# Varying a nanobody against the acyl carrier protein IacP

The target, putative acyl carrier protein IacP from Tautonia (possibly one domain of it): MSDQDLLSSVSGAIRSCSEVARDLAIDPHSRLVEDLSLDSLDLVAVMMHLQDEHAIELDLDAVPGFEVVSDLMTELARQVRPRAA

The starting nanobody, numbered sequentially rather than by an antibody scheme: QVQLVESGGGLVQAGGSLRLSCAASGSIGSDNVMGWYRQAPGKQRELVAAISTGGTTLYADSVKGRFTISRDNAKNTVYLQMNSLKPGDTAVYYCNLLDLVGPKFEAYWGQGTQVTVSS

Co-folded model of the target and the binder:
């Protein structure tokens, strides 16, 4: 997926899971908490949404240190790539 | 640092019930989500249920109507009431806490408790 495809997918998930973020501008530098007002349950819901959309499993062990939208984009990109056998 | 202590797992016949508990201790923020994940042999870990400090819940479709998550915020303890258990519910159940520390999320896991449902 391109960076624009990743951004569209992640921003769509955020808007689907948060009424506050629905009408906000979202870009890769947007801060999940400070700018988008996401709480911990919102993050879980966003990740579930992305897992369903892409038929993948996102790794909660990657969540430590998430701060900005691009952190979610990086995890999504990692999971949609072909796995080494 | 956060420590999670799970209890309540065991062996039960299909149709039976179990209640899991998980107590969190340590430096826990006021905005967190606690939940239960499970992993069966040969499968990836999946979300079962999660609950925020405000009481909002999420459930996997496979457990809706059978499992109920609840929490006691004063004790930082989450509970999973599992009813109408099926052999397909057999797994190790892990407690998780997802917390905000400053501008970043943190995640903590329990050791896991085995739930075995015999037919």
């Amino acid at each position: 997926m391109s960076d624009q495809d990743l951004l569209s997918s992640v921003s769509g998930a955020i808007r689907s899971c948060s009424e506050v973020a629905r009408d906000l501008a979202i870009d890769p530098h947007s801060r999940l908490v400070e700018d988008l007002s996401l709480d911990s349950l919102d993050l879980v819901a966003v990740m579930m949404h992305l897992q369903d959309e892409h038929a993948i499993e996102l790794d909660l062990d990657a969540v430590p240190g998430f701060e900005v939208v691009s952190d979610l984009m990086t995890e999504l990109a990692r999971q949609v790539r072909p796995r080494a056998a | 640092q956060v420590q999670l202590v799970e209890s309540g797992g065991g062996l039960v016949q299909a149709g039976g019930s179990l209640r899991l508990s998980c107590a969190a201790s340590g430096s826990i923020g006021s905005d967190n989500v606690m939940g239960w994940y499970r992993q069966a042999p040969g499968k990836q870990r999946e979300l079962v249920a999660a609950i925020s400090t405000g009481g909002t819940t999420l459930y996997a479709d496979s457990v809706k109507g059978r499992f109920t998550i609840s929490r006691d915020n004063a004790k930082n303890t989450v509970y999973l009431q599992m009813n109408s258990l099926k052999p397909g519910d057999t797994a190790v159940y892990y407690c998780n806490l997802l917390d905000l520390v400053g501008p970043k999320f943190e995640a903590y896991w329990g050791q896991g408790t085995q739930v075995t449902v015999s037919s």

The site centres on a helical, largely hydrophobic stretch of the target carrying Ser40, Leu41, Leu43 and Met48. Around it lie Leu32, Val33, Asp39 and the segment from Leu60 to Glu67. The binder meets this surface with its CDR loops and part of its framework. All structures and outcomes here come from computation, and no affinity has been measured.

## 1. What does V33A do in CDR1?

The binder's Val33 rests against the target's Ser40 and Leu41, and alanine removes its two methyl branches. Predicted binding is stronger, so this variant becomes the working design.

Ala33 keeps both contacts, although the binder's Ala107 loses its contact with the target's Pro64. Space here is probably tight, and a smaller side chain may let the surfaces settle together more comfortably.

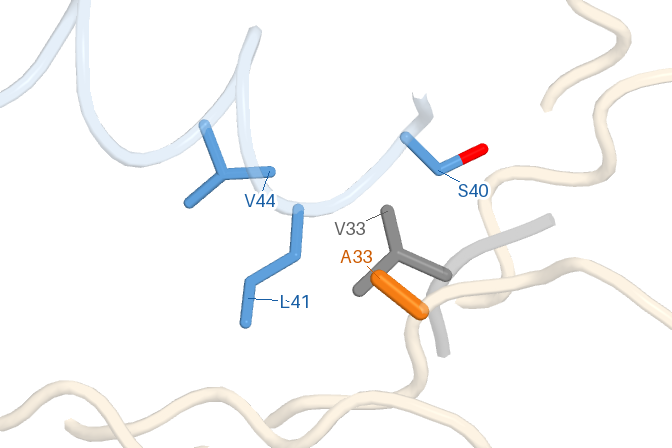
V33A beside the target's Ser40, Leu41 and Val44, with the old side chain gray, the new one orange and target residues blue. These views use one predicted model apiece and draw its polar contacts as dashes; the text goes by what most predictions agree on, which may be fewer bonds.

## 2. How does A33I fare?

Isoleucine, branched like valine but a carbon longer, replaces the binder's Ala33 against the target's Ser40 and Leu41. The variant scores far below the working design.

The prediction cannot place the binder reliably, so there are no new contacts to read. Crowding against the target's helix is a likely cause.

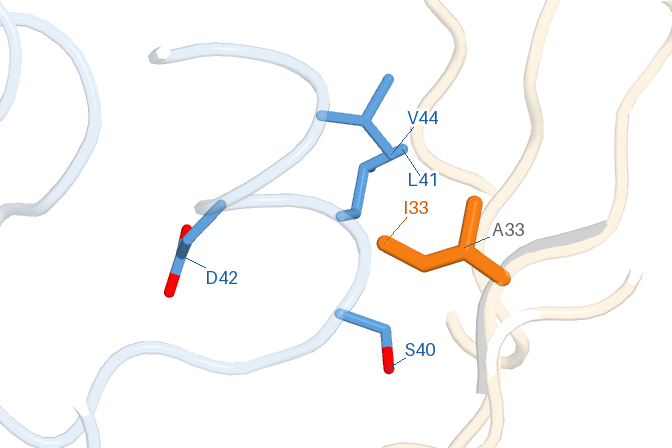
A33I overlaid on the earlier pose, with the target's Ser40, Leu41, Asp42 and Val44.

## 3. What about A33L?

Leucine branches farther from the backbone than isoleucine, offering another shape where the binder's Ala33 meets the target's Ser40 and Leu41. It is predicted to bind much worse.

Again no dependable arrangement emerges. Since both isomers fare badly, size seems to matter more than the position of the branch.

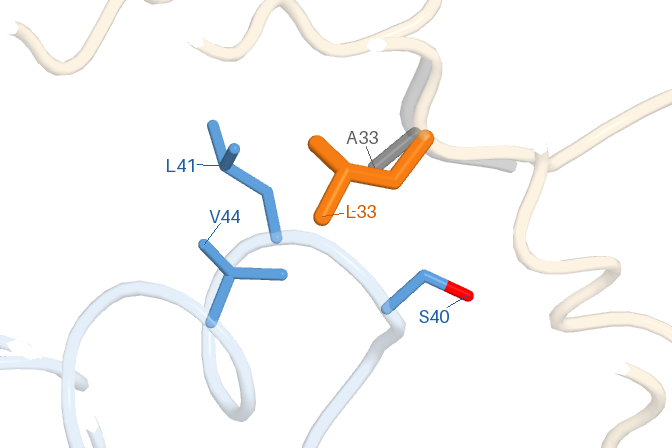
A33L overlaid on the earlier pose, with the target's Ser40, Leu41 and Val44.

## 4. What happens with A50V and G102N?

Ala50 in CDR2 only grazes the target's Leu41 and Val44, while Gly102 in CDR3 brushes the target's Val33. With both enlarged, the variant comes out far behind in the prediction.

Its position on the target is uncertain. Valine could crowd the helix, or asparagine could disturb the loop, but this pair cannot tell the two apart.

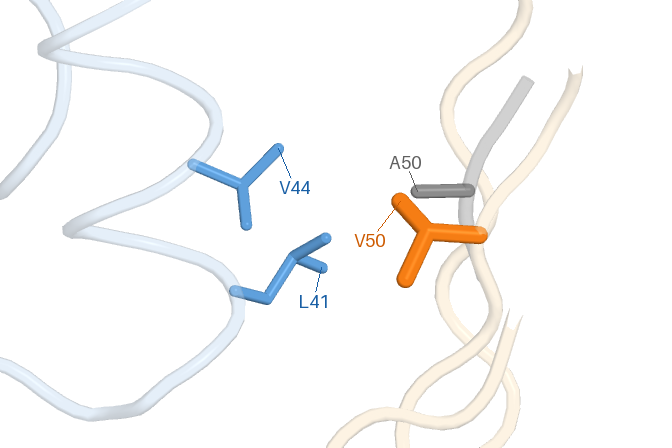
A50V with the target's Leu41 and Val44.

## 5. How do I51V and F105S affect the interface?

Ile51 in CDR2 has only marginal contact with the target's Leu41, whereas Phe105 in CDR3 lies against the target's Val33, Asp39, Ser40 and Leu43. Predicted binding is weaker with these replacements.

Val51 remains marginal, and Ser105 merely skims the target's Pro64. The binder's Leu100 leaves the target's Val33 to touch Leu43 and form a backbone hydrogen bond to Ser40, and binder Ala107 regains Pro64. These gains probably cannot make up for the missing aromatic ring, though its effect is not isolated.

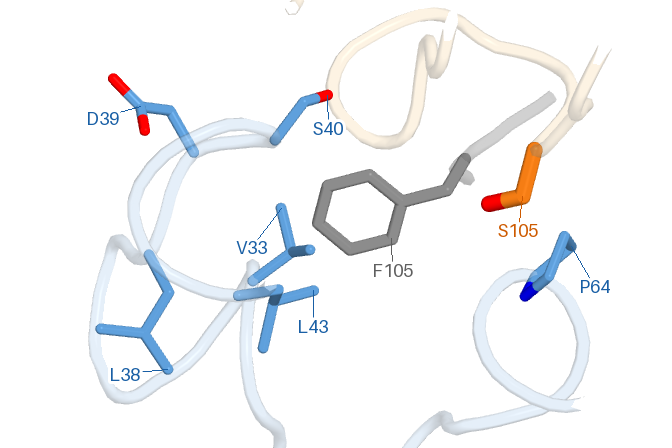
F105S with the target's Val33, Asp39, Ser40, Leu43 and Pro64.

## 6. What comes of A33P with T56S?

The binder's Ala33 touches the target's Ser40 and Leu41, and Thr56 in CDR2 also leans on Leu41. The variant is predicted to bind far worse than the working design.

No trustworthy model of the complex results. Proline constrains the backbone and removes its amide hydrogen, while serine lacks threonine's methyl group. Either could unsettle the fit around the target's Leu41.

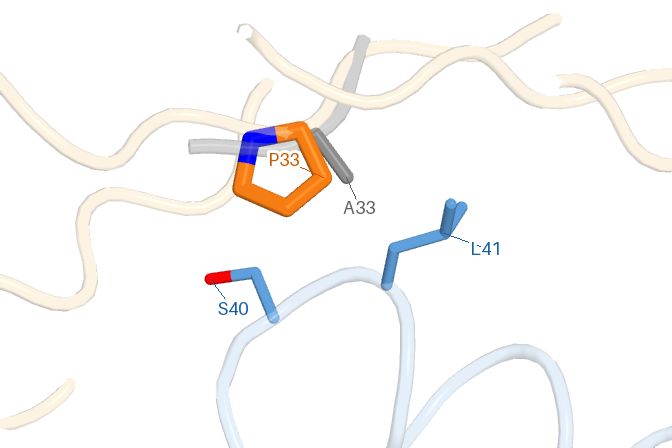
A33P overlaid on the earlier pose, with the target's Ser40 and Leu41.

## 7. What is the effect of L58W and L100F?

Two binder leucines become aromatic: Leu58 in CDR2, which covers the target's Ala45 and Met48, and Leu100 in CDR3, which touches the target's Val33. This variant scores below the working design.

The binder shifts, and neither ring keeps a consistent contact with the target. One or both may be too bulky for the original arrangement.

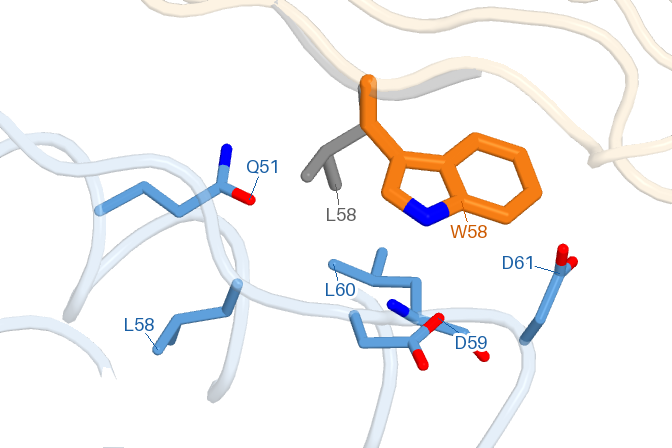
L58W with the old binder overlaid on the new pose, near the target's Gln51, Asp59, Leu60 and Asp61.

## 8. How does A33M do alongside I51L?

Flexible methionine replaces the binder's Ala33 against the target's Ser40 and Leu41, and leucine replaces Ile51 at the fringe of Leu41. Predicted binding is much weaker.

The binder finds no well-defined placement. Methionine fits the pattern of long side chains faring poorly at position 33, although Leu51 may contribute.

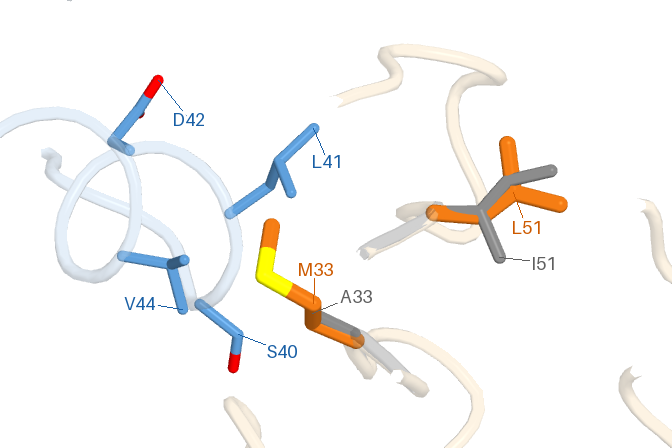
A33M and I51L overlaid on the earlier pose, with the target's Ser40, Leu41, Asp42 and Val44.

## 9. What does L98K do in CDR3?

The binder's Leu98 contacts the target's Ser40 and Val63 and makes a backbone hydrogen bond to Ser40. With lysine there, the variant falls far behind in the prediction.

The modelled complex is unreliable. Although the target is acidic overall, this spot is largely nonpolar, and burying a charge without a partner is probably costly.

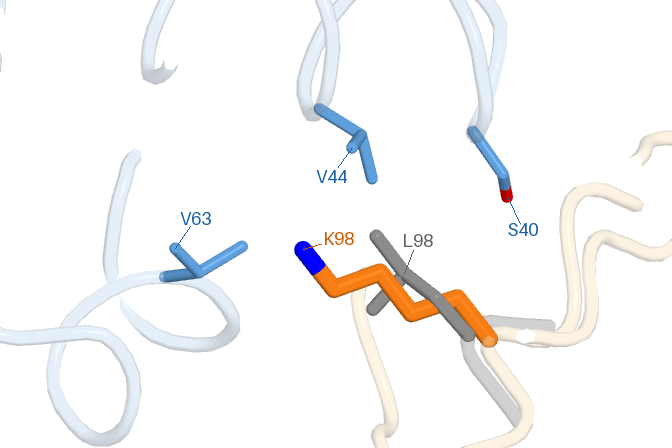
L98K overlaid on the earlier pose, with the target's Ser40, Val44 and Val63.

## 10. What happens when A33V joins G102N?

The binder's Ala33, against the target's Ser40 and Leu41, returns to valine, and Gly102, lightly touching the target's Val33, becomes asparagine. The pair scores far below the working design.

The prediction settles on no clear binding arrangement. The starting design holds its place with valine at 33, so suspicion falls on Asn102, which this variant shares with variant 4.

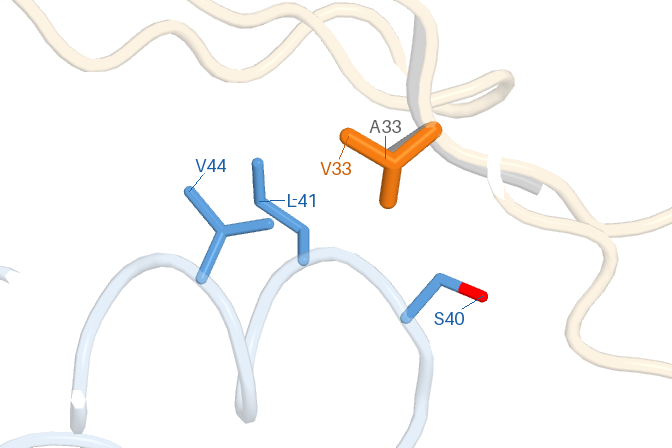
A33V overlaid on the earlier pose, with the target's Ser40, Leu41 and Val44.

## 11. And G102W on its own?

The largest side chain replaces the binder's Gly102, which has just a glancing contact with the target's Val33. The variant is predicted to bind worse.

The binder adopts a different pose, with Trp102 against the target's Arg22, outside the original site. This suggests that the original loop arrangement accommodates a large residue here poorly.

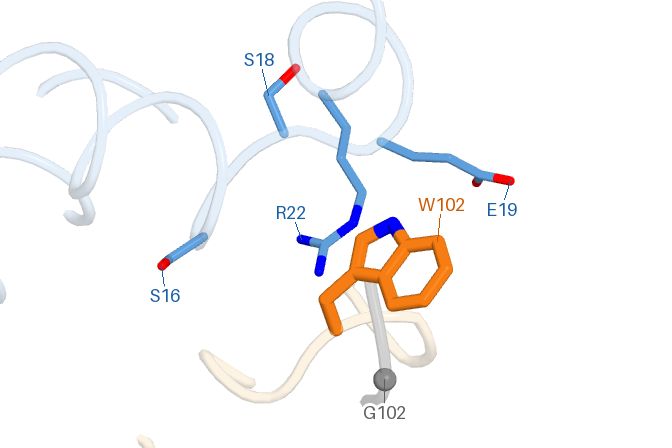
G102W with the old binder overlaid on the new pose, near the target's Ser16, Ser18, Glu19 and Arg22.

## 12. How do A33V and L98M combine?

The binder's Ala33 sits on the target's Ser40 and Leu41, while Leu98 touches Ser40 and Val63 and hydrogen-bonds to Ser40 through its backbone. The variant comes out behind in the prediction.

Val33 and Met98 keep all these contacts, and methionine also reaches the target's Leu43 and Val44. Elsewhere, binder Lys104 gains the target's Glu67, binder Ser52 loses Leu41, and binder Asp31 is no longer near the like-charged Asp39. The contacts do not clearly explain the decline, and restoring valine could account for it alone.

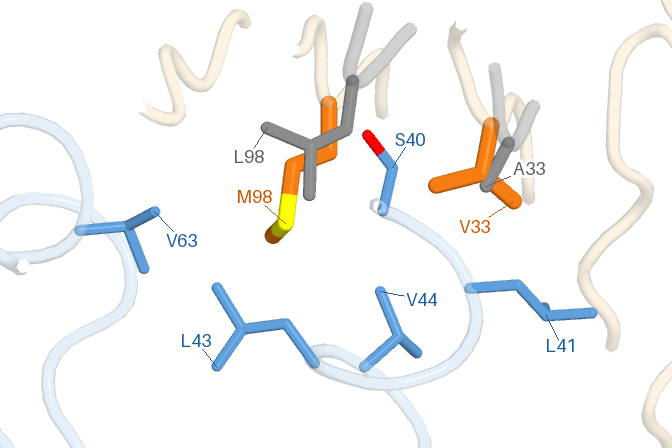
L98M and A33V with the target's Ser40, Leu41, Leu43, Val44 and Val63.

## 13. What follows from L58Y and F105Q?

The binder's Leu58 lies over the target's Ala45 and Met48, and Phe105 meets the target's Val33, Asp39, Ser40 and Leu43. Predicted binding is weaker than for the working design.

Tyr58 keeps leucine's partners, but Gln105 trades the ring's contacts for the target's Pro64. Binder Leu100 again moves from the target's Val33 to Ser40 and Leu43, and binder Leu47 loses Val44. The resemblance to variant 5 suggests that a polar side chain cannot do the job of Phe105.

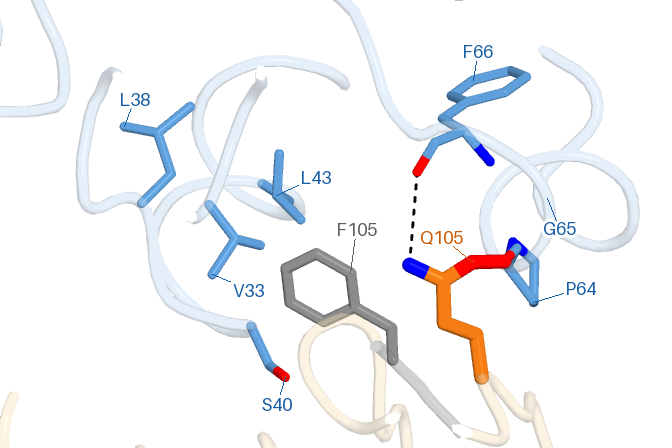
F105Q with the target's Val33, Ser40, Leu43, Pro64 and Phe66.

## 14. What do L100P and P103G do to CDR3?

The binder's Leu100 touches the target's Val33, and Pro103 touches the target's Glu34. With proline added at one position and removed at the other, the variant scores far above the working design and takes its place.

Pro100 only brushes the target's Val33 and Ser40, and Gly103 skims Val33, Glu34, Phe66 and Glu67. The gains appear nearby: binder Lys104 meets Glu67, while Phe105 reaches Leu32 and forms a backbone-to-backbone hydrogen bond with Gly65. Redistributing stiffness and flexibility probably seats the loop better, though neither replacement can be credited alone.

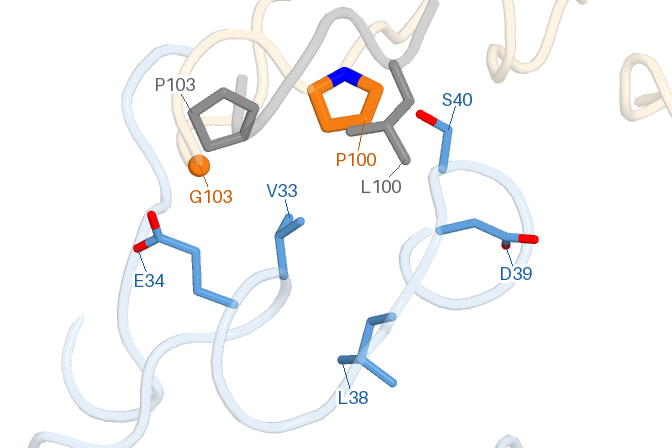
L100P and P103G with the target's Val33, Glu34, Leu38, Asp39 and Ser40.

## 15. How does CDR2 respond to S52N and L58D?

The binder's Ser52 rests on the target's Leu41, and Leu58 now spans Val44, Ala45 and Met48. This variant is predicted to bind much worse.

Asn52 has only faint contact with the target's Asp39 and Leu41, and Asp58 only with Leu41, although the binder's Tyr37 picks up Met48. Putting a short, charged side chain over a hydrophobic patch is the likelier problem, but asparagine may share the blame.

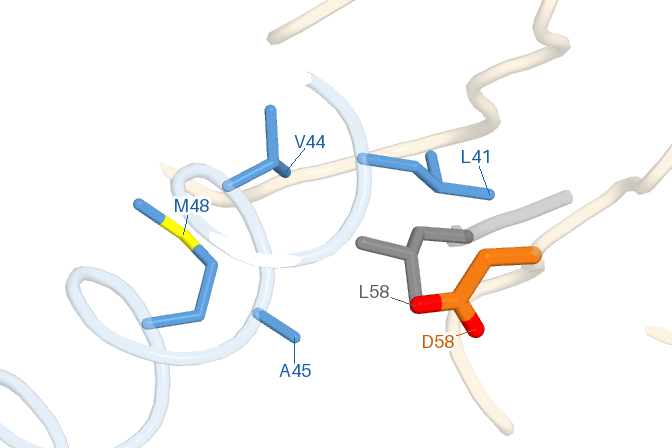
L58D with the target's Leu41, Val44, Ala45 and Met48.

## 16. What do G102S and A107M change?

The binder's Gly102 now has no lasting contact with the target, while Ala107, also in CDR3, touches the target's Pro64. The variant comes out ahead in the prediction and becomes the working design.

Ser102 likewise makes no regular contact, whereas Met107 keeps Pro64 and extends to the target's Val63. That added hydrophobic contact plausibly explains the gain, though serine could also influence the loop.

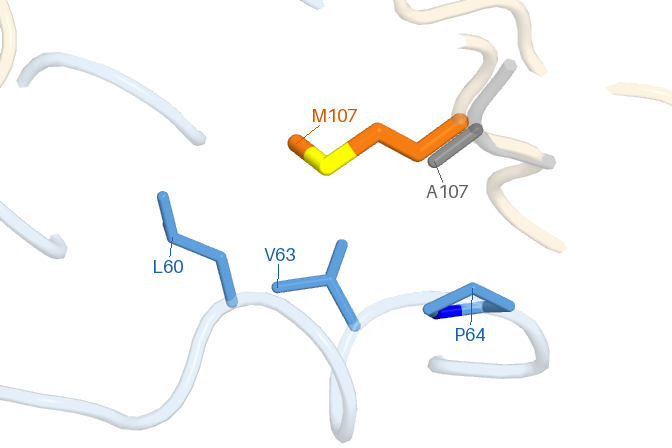
A107M with the target's Leu60, Val63 and Pro64.

## What does this target want from a binder?

The best design overall is variant 16, carrying V33A, L100P, G102S, P103G and A107M. It scores far above the starting nanobody, and its interface is predicted with confidence.

Its sequence: QVQLVESGGGLVQAGGSLRLSCAASGSIGSDNAMGWYRQAPGKQRELVAAISTGGTTLYADSVKGRFTISRDNAKNTVYLQMNSLKPGDTAVYYCNLLDPVSGKFEMYWGQGTQVTVSS

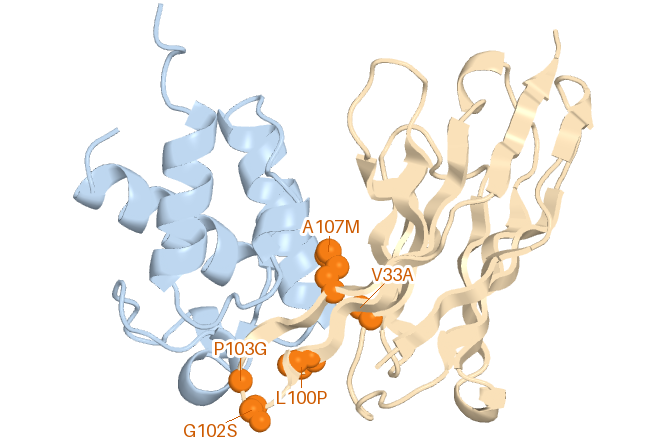
The final complex, with the target pale blue, the binder pale orange and side chains that differ from the start as orange spheres.

The predictions favor hydrophobic side chains of fitting size along the target's helix. Binder position 33 does best with alanine against Ser40 and Leu41, with Ser52 and Thr56 also meeting Leu41. Binder Leu58 covers Leu41, Val44, Ala45 and Met48, and Leu98 lies against Leu43 while hydrogen-bonding to Ser40 through its backbone. Framework residues Tyr37, Arg45 and Trp109 surround the target's Leu60.

In CDR3, the predictions favor Pro100 paired with Gly103, and a small residue at 102. Aromatic Phe105 spans the target's Leu32, Val33, Leu43 and Phe66, and its backbone bonds to Gly65 and Phe66. Binder Lys104 sits by the target's Glu67, and Met107 covers Val63 and Pro64.

The predictions argue against bulk at binder position 33, lysine at 98, and asparagine or tryptophan at 102. On the less certain evidence of paired replacements, they also argue against proline at 33, aspartate or large rings at 58, and polar substitutes for Phe105.